Q: A tyrosine on a loop stands out in this site on a PF13031 family protein from Bacteriovoracales.

The target is: MTFRQITNVQKDINDNIIGVCNSGNYWSPRRATEVISDIKSGNYDYFVNVNGKKVDVLVKSNGGSEYLTTAPDNYSSNNLDNLPPC

The starting minibinder, 93 residues long, is: GNHFELENITADELREILKVLGRRATSTENEKFLDLLQEAANTGELAPMSARQRANARAFLDEQDRKLGSFSPRHQRLFRKLRAFMDDYFAAN

The two are predicted to dock like this:
Amino acid sequence: MTFRQITNVQKDINDNIIGVCNSGNYWSPRRATEVISDIKSGNYDYFVNVNGKKVDVLVKSNGGSEYLTTAPDNYSSNNLDNLPPC
Amino acid sequence: GNHFELENITADELREILKVLGRRATSTENEKFLDLLQEAANTGELAPMSARQRANARAFLDEQDRKLGSFSPRHQRLFRKLRAFMDDYFAAN
């Protein structure tokens, strides 16, 4: 299983994450839809580094739309939102 | 061990050609090969590949070689360096 670190995100005007980055990696930049597909297919796992710890990136669904988050529930922070822009 | 040291291509040159090849990868198997090359750029050594991985890597490289005219002159030189390294790797493995 290949793990990919996300260090930066791209957001649209509504603050939805539409892309992810890790400069220096051949796969970067990568569209959020492609990251979702990678995770769902089991081809890649994605993570963010939070204070030296790897936190998994998850695919969640809201009203039929899928999105990326590190928050397993409504009581957890979404660490992706805090990453600097690409 | 089973690792094969990078020669005749620098880590930075390898990273540069990997960006180009990443845009040409059409399958997960292609990306898995590029993952191994990226790790080699980071560590200085290419990890051993299975027979299936080597066959996929060879097929991908052969395809890019057939399209070499679509690369810039600089990227053609870098691809030839990568190809030479991989040919040595295949001969040893």

How do they meet?

A: That tyrosine, target Tyr26, lies against Leu34 and Asp35 of the binder's second helix, while binder Glu31 and Asp35 pair with target arginines. All structures and outcomes here are computed, with nothing measured in a lab.

Q: The first round gives the binder alanine in place of Gly22, which grazes target Tyr26, and asparagine in place of Glu31, which forms salt bridges with target Arg4 and Arg30. How does it compare?

A: It is predicted to bind more weakly than the start, our baseline, and has no reliable pose. Losing the negative charge may be responsible, though neither mutation is isolated.

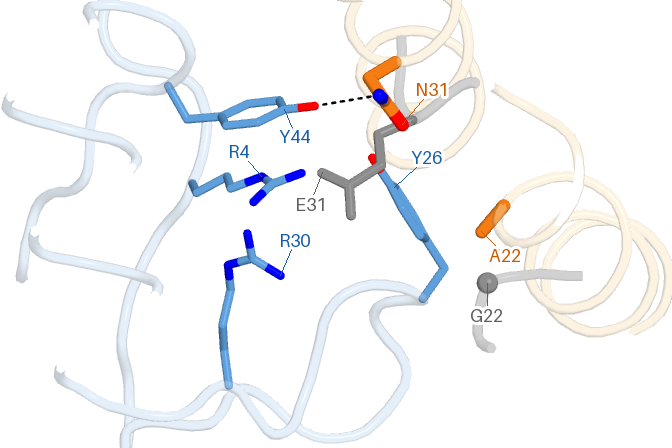
Asparagine in place of Glu31 and alanine in place of Gly22, with old side chains gray, new ones orange, and target Arg4, Tyr26 and Arg30 blue. Dashes in these pictures mark polar contacts in a single prediction; the text goes by what most predictions agree on, which may be fewer bonds.

Q: Take arginine in place of Lys32, which hydrogen-bonds to target Thr2 and Asn43, and glutamate in place of Asp35, which engages target Arg4, Tyr26 and Tyr44. Better or worse?

A: A far worse binder, by prediction, with no settled placement. Glutamate keeps the charge but may overshoot aspartate's partners.

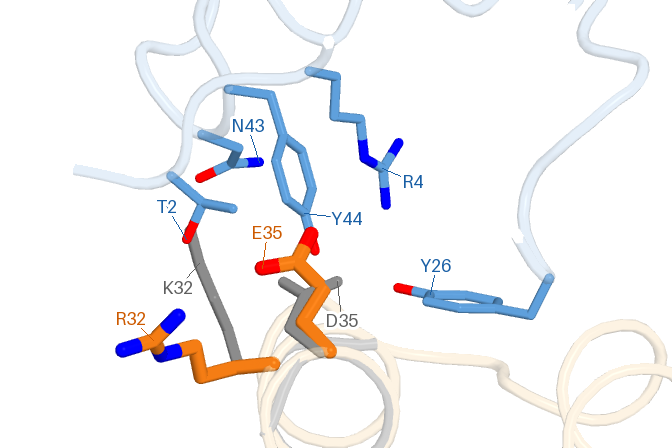
Glutamate in place of Asp35 and arginine in place of Lys32, overlaid on the baseline pose by target Tyr26 and Asn43.

Q: What about lysine in place of Gly22 and valine in place of Leu34, where the old residues respectively graze and press against target Tyr26?

A: That greatly weakens binding, by this estimate, and leaves the pose uncertain. Lysine might crowd the ring, or the shorter valine might uncover it.

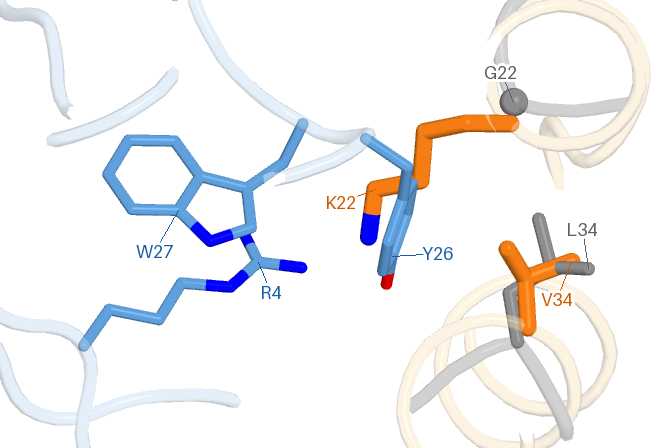
Lysine in place of Gly22 and valine in place of Leu34, overlaid on the baseline pose by target Tyr26.

Q: Consider histidine in place of Leu18, tryptophan in place of Lys19 and phenylalanine in place of Leu34. Both leucines border target Tyr26, and the lysine hydrogen-bonds to the target backbone at Asn25 and Ser28.

A: Very unfavourable: predicted binding suffers badly. No dependable complex emerges, and the three effects cannot be separated.

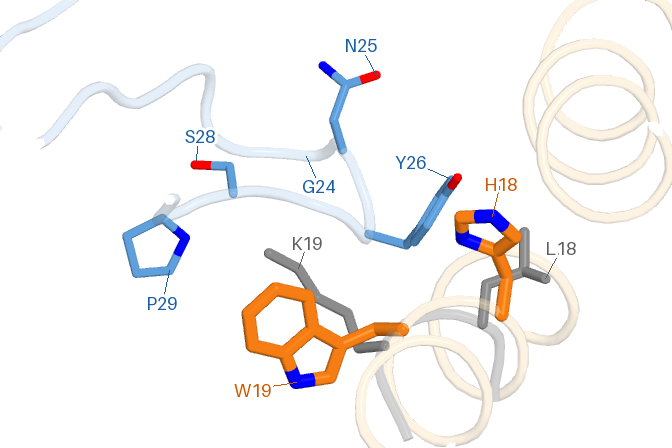
Tryptophan in place of Lys19 and histidine in place of Leu18, overlaid on the baseline pose by target Tyr26 and Ser28.

Q: How does glutamate in place of Asp35 fare alongside lysine in place of Gln38? Both old residues hydrogen-bond to target Tyr26.

A: The variant is expected to bind far more weakly, and its position is unresolved. Both variants carrying Glu35 fare badly, suggesting that length matters there.

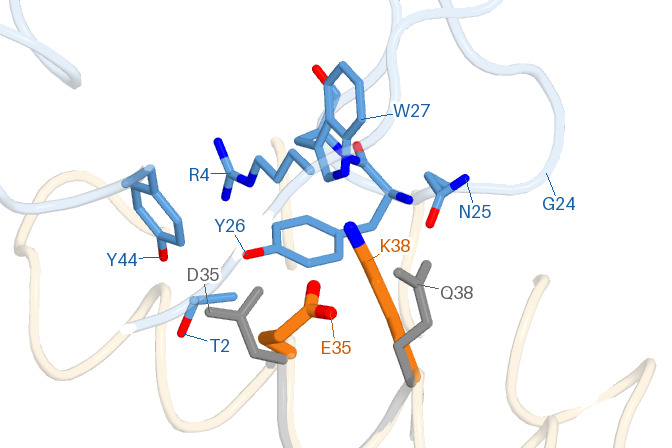
Glutamate in place of Asp35 and lysine in place of Gln38, overlaid on the baseline pose by target Tyr26 and Tyr44.

Q: Is the binder better or worse with just aspartate in place of Glu31, the partner of target Arg4 and Arg30?

A: Far worse, as modelled, with no trustworthy pose. The charge is unchanged, so the shorter chain probably cannot reach both arginines.

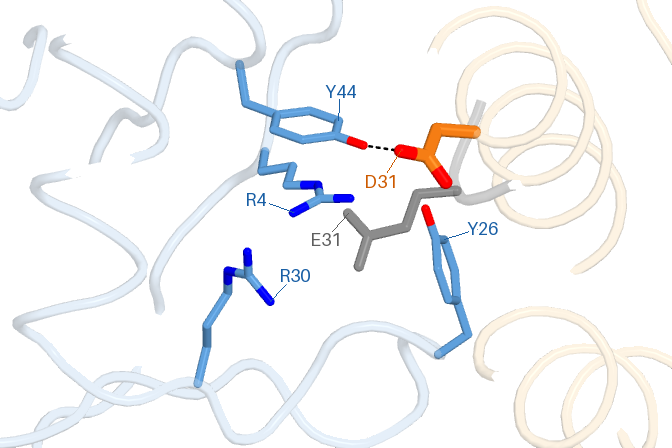
Aspartate in place of Glu31, with target Arg4 and Arg30.

Q: What is the estimate for tyrosine in place of Leu18, which brushes target Tyr26 from the first helix?

A: It sharply weakens predicted binding, and no clear arrangement forms. So faint a contact explains little, though the larger ring may not fit.

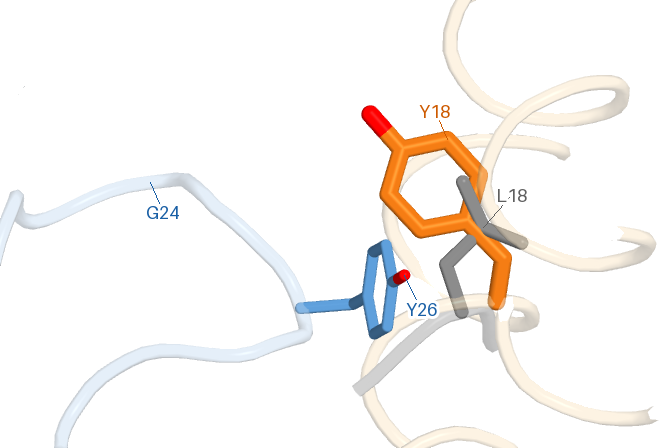
Tyrosine in place of Leu18, with target Gly24 and Tyr26.

Q: Characterise valine in place of Phe4, a loop residue without lasting target contact, plus isoleucine in place of Thr28, which hydrogen-bonds to and rests against target Asn43.

A: Favourable: predicted binding improves, and this becomes the baseline. Ile28 gives up the hydrogen bond but lies against both target Asn43 and Tyr44. Added nonpolar contact plausibly helps, although Val4 may contribute.

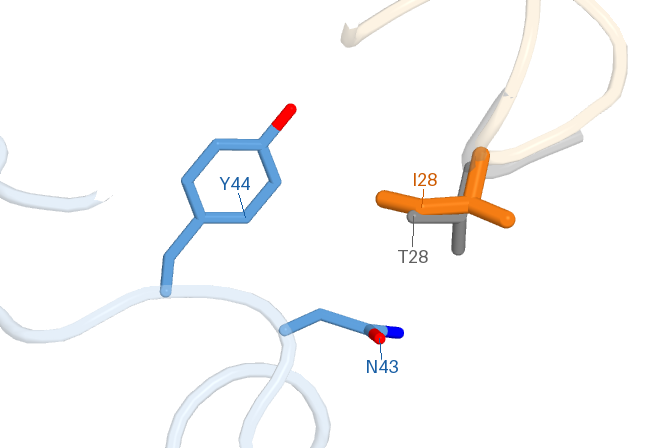
Isoleucine in place of Thr28, with target Asn43 and Tyr44.

Q: How does threonine back in place of Ile28 compare, together with methionine in place of Leu34, the neighbour of target Tyr26?

A: Modelled binding is weaker than the baseline's. Met34 still meets that tyrosine, but Thr28 holds no stable contact and binder Glu31 loses its salt bridges. New contacts at target Gly24 and Asn25 apparently fail to compensate.

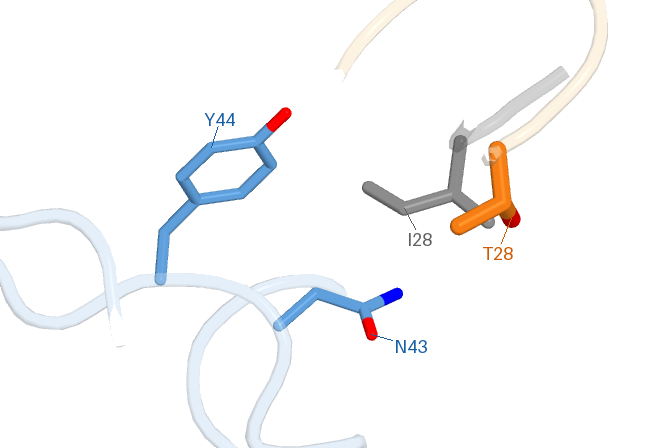
Threonine in place of Ile28, with target Asn43 and Tyr44.

Q: Does arginine in place of Lys32 alone make a better or worse binder? The lysine now hydrogen-bonds to the backbone of target Asn43.

A: A better one, by prediction, and it is carried forward. Arginine makes the same bond, so the contacts leave the gain unexplained. This casts further suspicion on Glu35 in the second round.

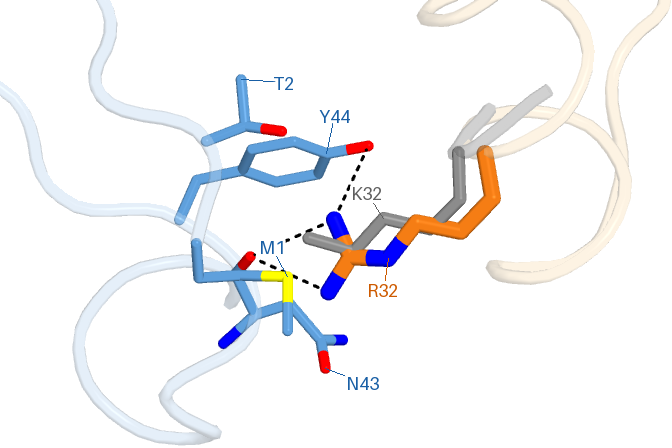
Arginine in place of Lys32, with target Thr2 and Asn43.

Q: What about alanine in place of Leu18, at the edge of target Tyr26, with serine in place of Glu31, which holds both target arginines and touches target Tyr26 and Tyr44?

A: That weakens binding severely, by this estimate, leaving no credible pose. Serine cannot form salt bridges, a likely part of the cost.

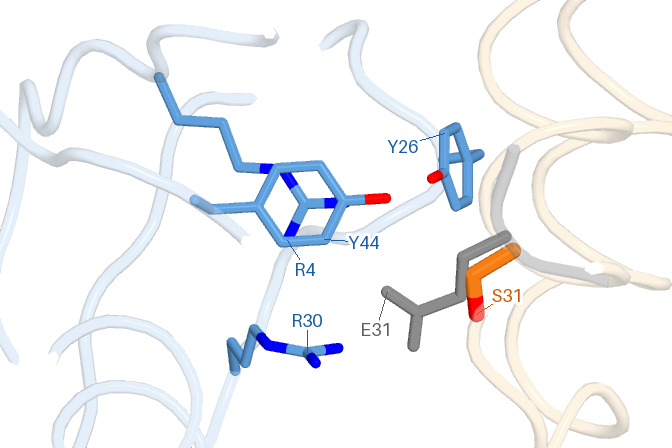
Serine in place of Glu31, overlaid on the baseline pose by target Arg4 and Arg30.

Q: Consider proline in place of Ile28, lysine in place of Glu31 and lysine in place of Arg54. The first two old residues meet target Tyr44; the third-helix arginine has no regular target partner.

A: Strongly unfavourable for computed binding, with the placement uncertain. Lys31 may repel the target arginines, and proline may distort the second helix.

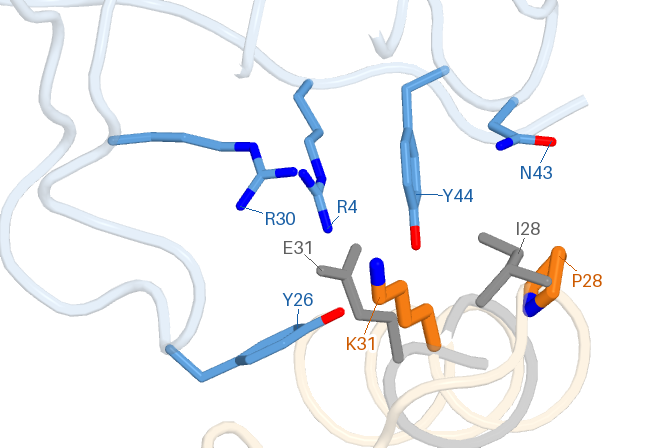
Lysine in place of Glu31 and proline in place of Ile28, with target Arg4, Arg30 and Tyr44.

Q: How do proline in place of Asn2, isoleucine in place of Leu36 and threonine in place of Ser70 compare? None of the old residues consistently touches the target.

A: The variant is predicted to bind more tightly and becomes the baseline. The new residues make no lasting target contacts either, so any benefit is presumably indirect.

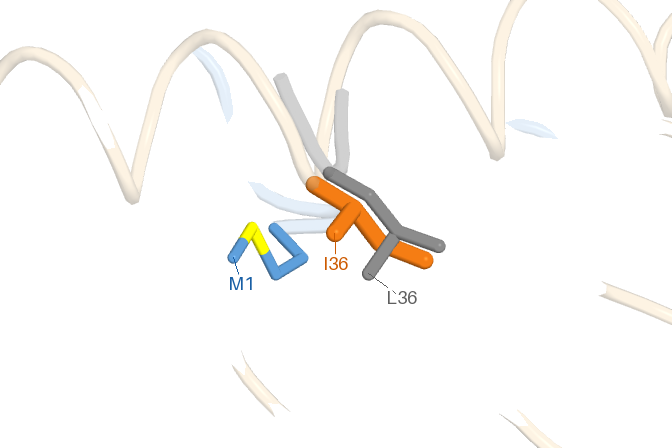
Isoleucine in place of Leu36, with target Met1.

Q: Better or worse with tryptophan in place of Lys19, which bonds to the backbone of target Asn25 and Ser28, and glutamine in place of Asn30, which lacks a target partner?

A: Better, as modelled, and both are kept. Trp19 leans on target Tyr26 and retains the Ser28 bond, while Gln30 stays unengaged. Binder Arg23 gains hydrogen bonds to the target backbone at Tyr26, Trp27 and Pro29, so the broad ring may help seat the first helix.

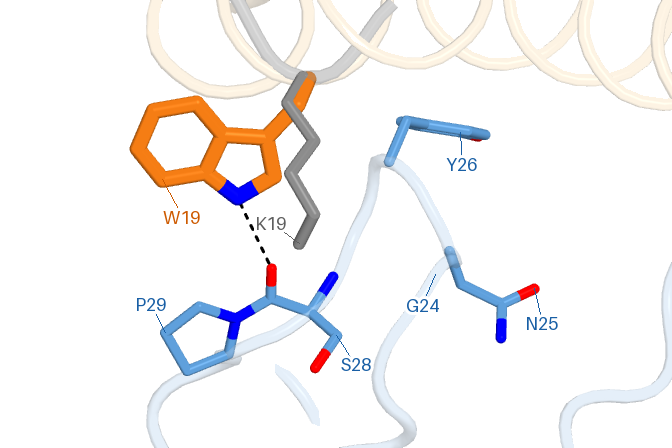
Tryptophan in place of Lys19, with target Tyr26 and Ser28.

Q: Does methionine in place of Arg32, the partner of target Asn43's backbone, strengthen, weaken or preserve binding?

A: It weakens it greatly, by this estimate. Methionine only skims target Tyr44, and binder Gln38 loses hold of target Asn25. The position seems to need a hydrogen-bond donor or positive charge, which lysine and arginine both supply.

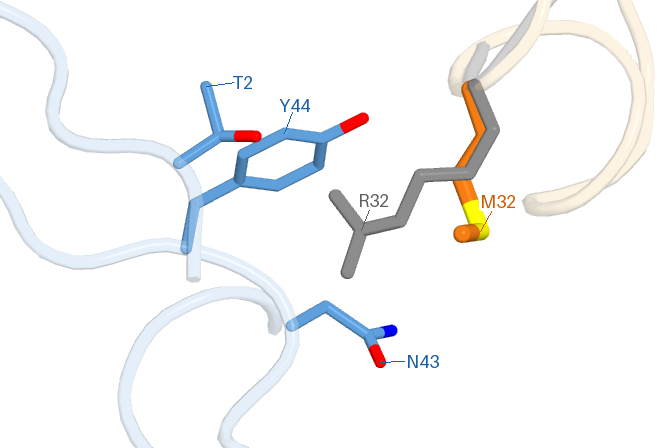
Methionine in place of Arg32, with target Asn43 and Tyr44.

Q: Characterise alanine in place of Trp19, which engages target Tyr26 and Ser28.

A: Unfavourable: predicted binding suffers. Alanine hardly reaches the tyrosine, and binder Arg23 loses its bonds to the target backbone, suggesting that tryptophan supports this whole patch.

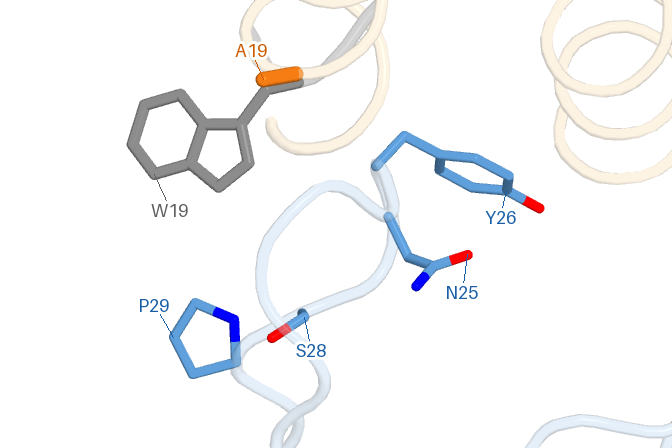
Alanine in place of Trp19, with target Tyr26 and Ser28.

Q: How does alanine in place of Arg23 compare, paired with serine in place of Glu31? The old residues grip the target's loop backbone and arginines, respectively.

A: Expected binding is weaker than the baseline's. Ala23 makes no sustained contact, and Ser31 keeps only a backbone hydrogen bond with target Tyr26. Both losses probably matter.

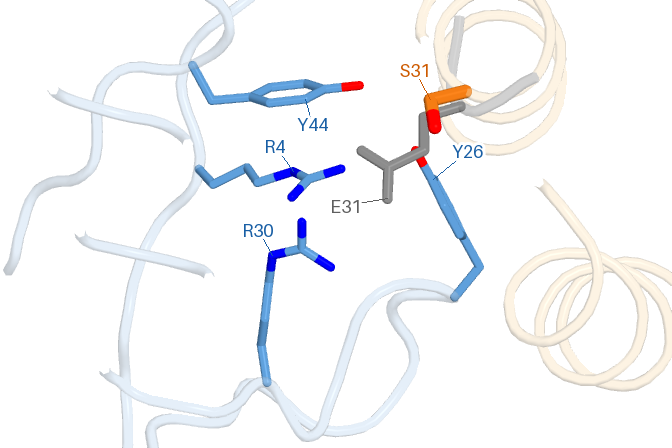
Serine in place of Glu31, with target Arg4, Tyr26 and Arg30.

Q: And glutamate in place of that loop-binding Arg23, with proline in place of Ile28, which covers target Asn43 and Tyr44?

A: A far worse binder, by prediction, without a reliable pose. Charged glutamate cannot donate arginine's hydrogen bonds, and proline may again disturb the helix.

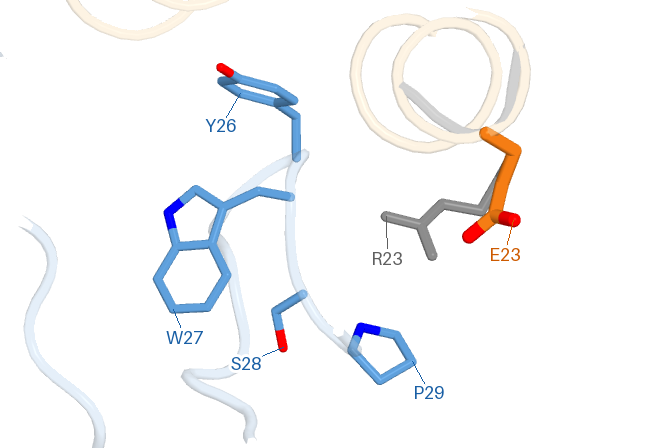
Glutamate in place of Arg23, overlaid on the baseline pose by target Tyr26, Trp27 and Pro29.

Q: Which design comes out best?

A: The one carrying Pro2, Val4, Trp19, Ile28, Gln30, Arg32, Ile36 and Thr70. It is predicted to be far better than the start, with a confidently modelled interface.

Its sequence is: GPHVELENITADELREILWVLGRRATSIEQERFLDILQEAANTGELAPMSARQRANARAFLDEQDRKLGTFSPRHQRLFRKLRAFMDDYFAAN

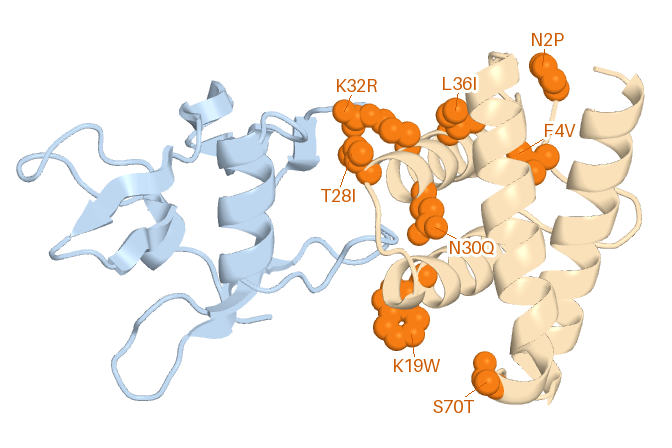
The final complex, with the target pale blue, the binder pale orange and side chains that differ from the start as orange spheres.

Q: What does this target want from a binder?

A: The predictions favour surrounding target Tyr26 with the binder's aromatic Trp19, nonpolar Leu34 and hydrogen-bonding Asp35 and Gln38. They favour a full-length glutamate at binder position 31 for target Arg4 and Arg30, and nonpolar Ile28 against target Asn43 and Tyr44. Long hydrogen-bond donors, binder Arg23 and Arg32, suit the target's exposed backbone.

On the binder, they argue against shortening Glu31, trimming Trp19, removing the donor at 32 or putting tyrosine at 18. Lengthening Asp35, changing Leu34, removing the negative charge at 31 and placing proline at 28 also look risky, though that evidence comes only from combined mutations.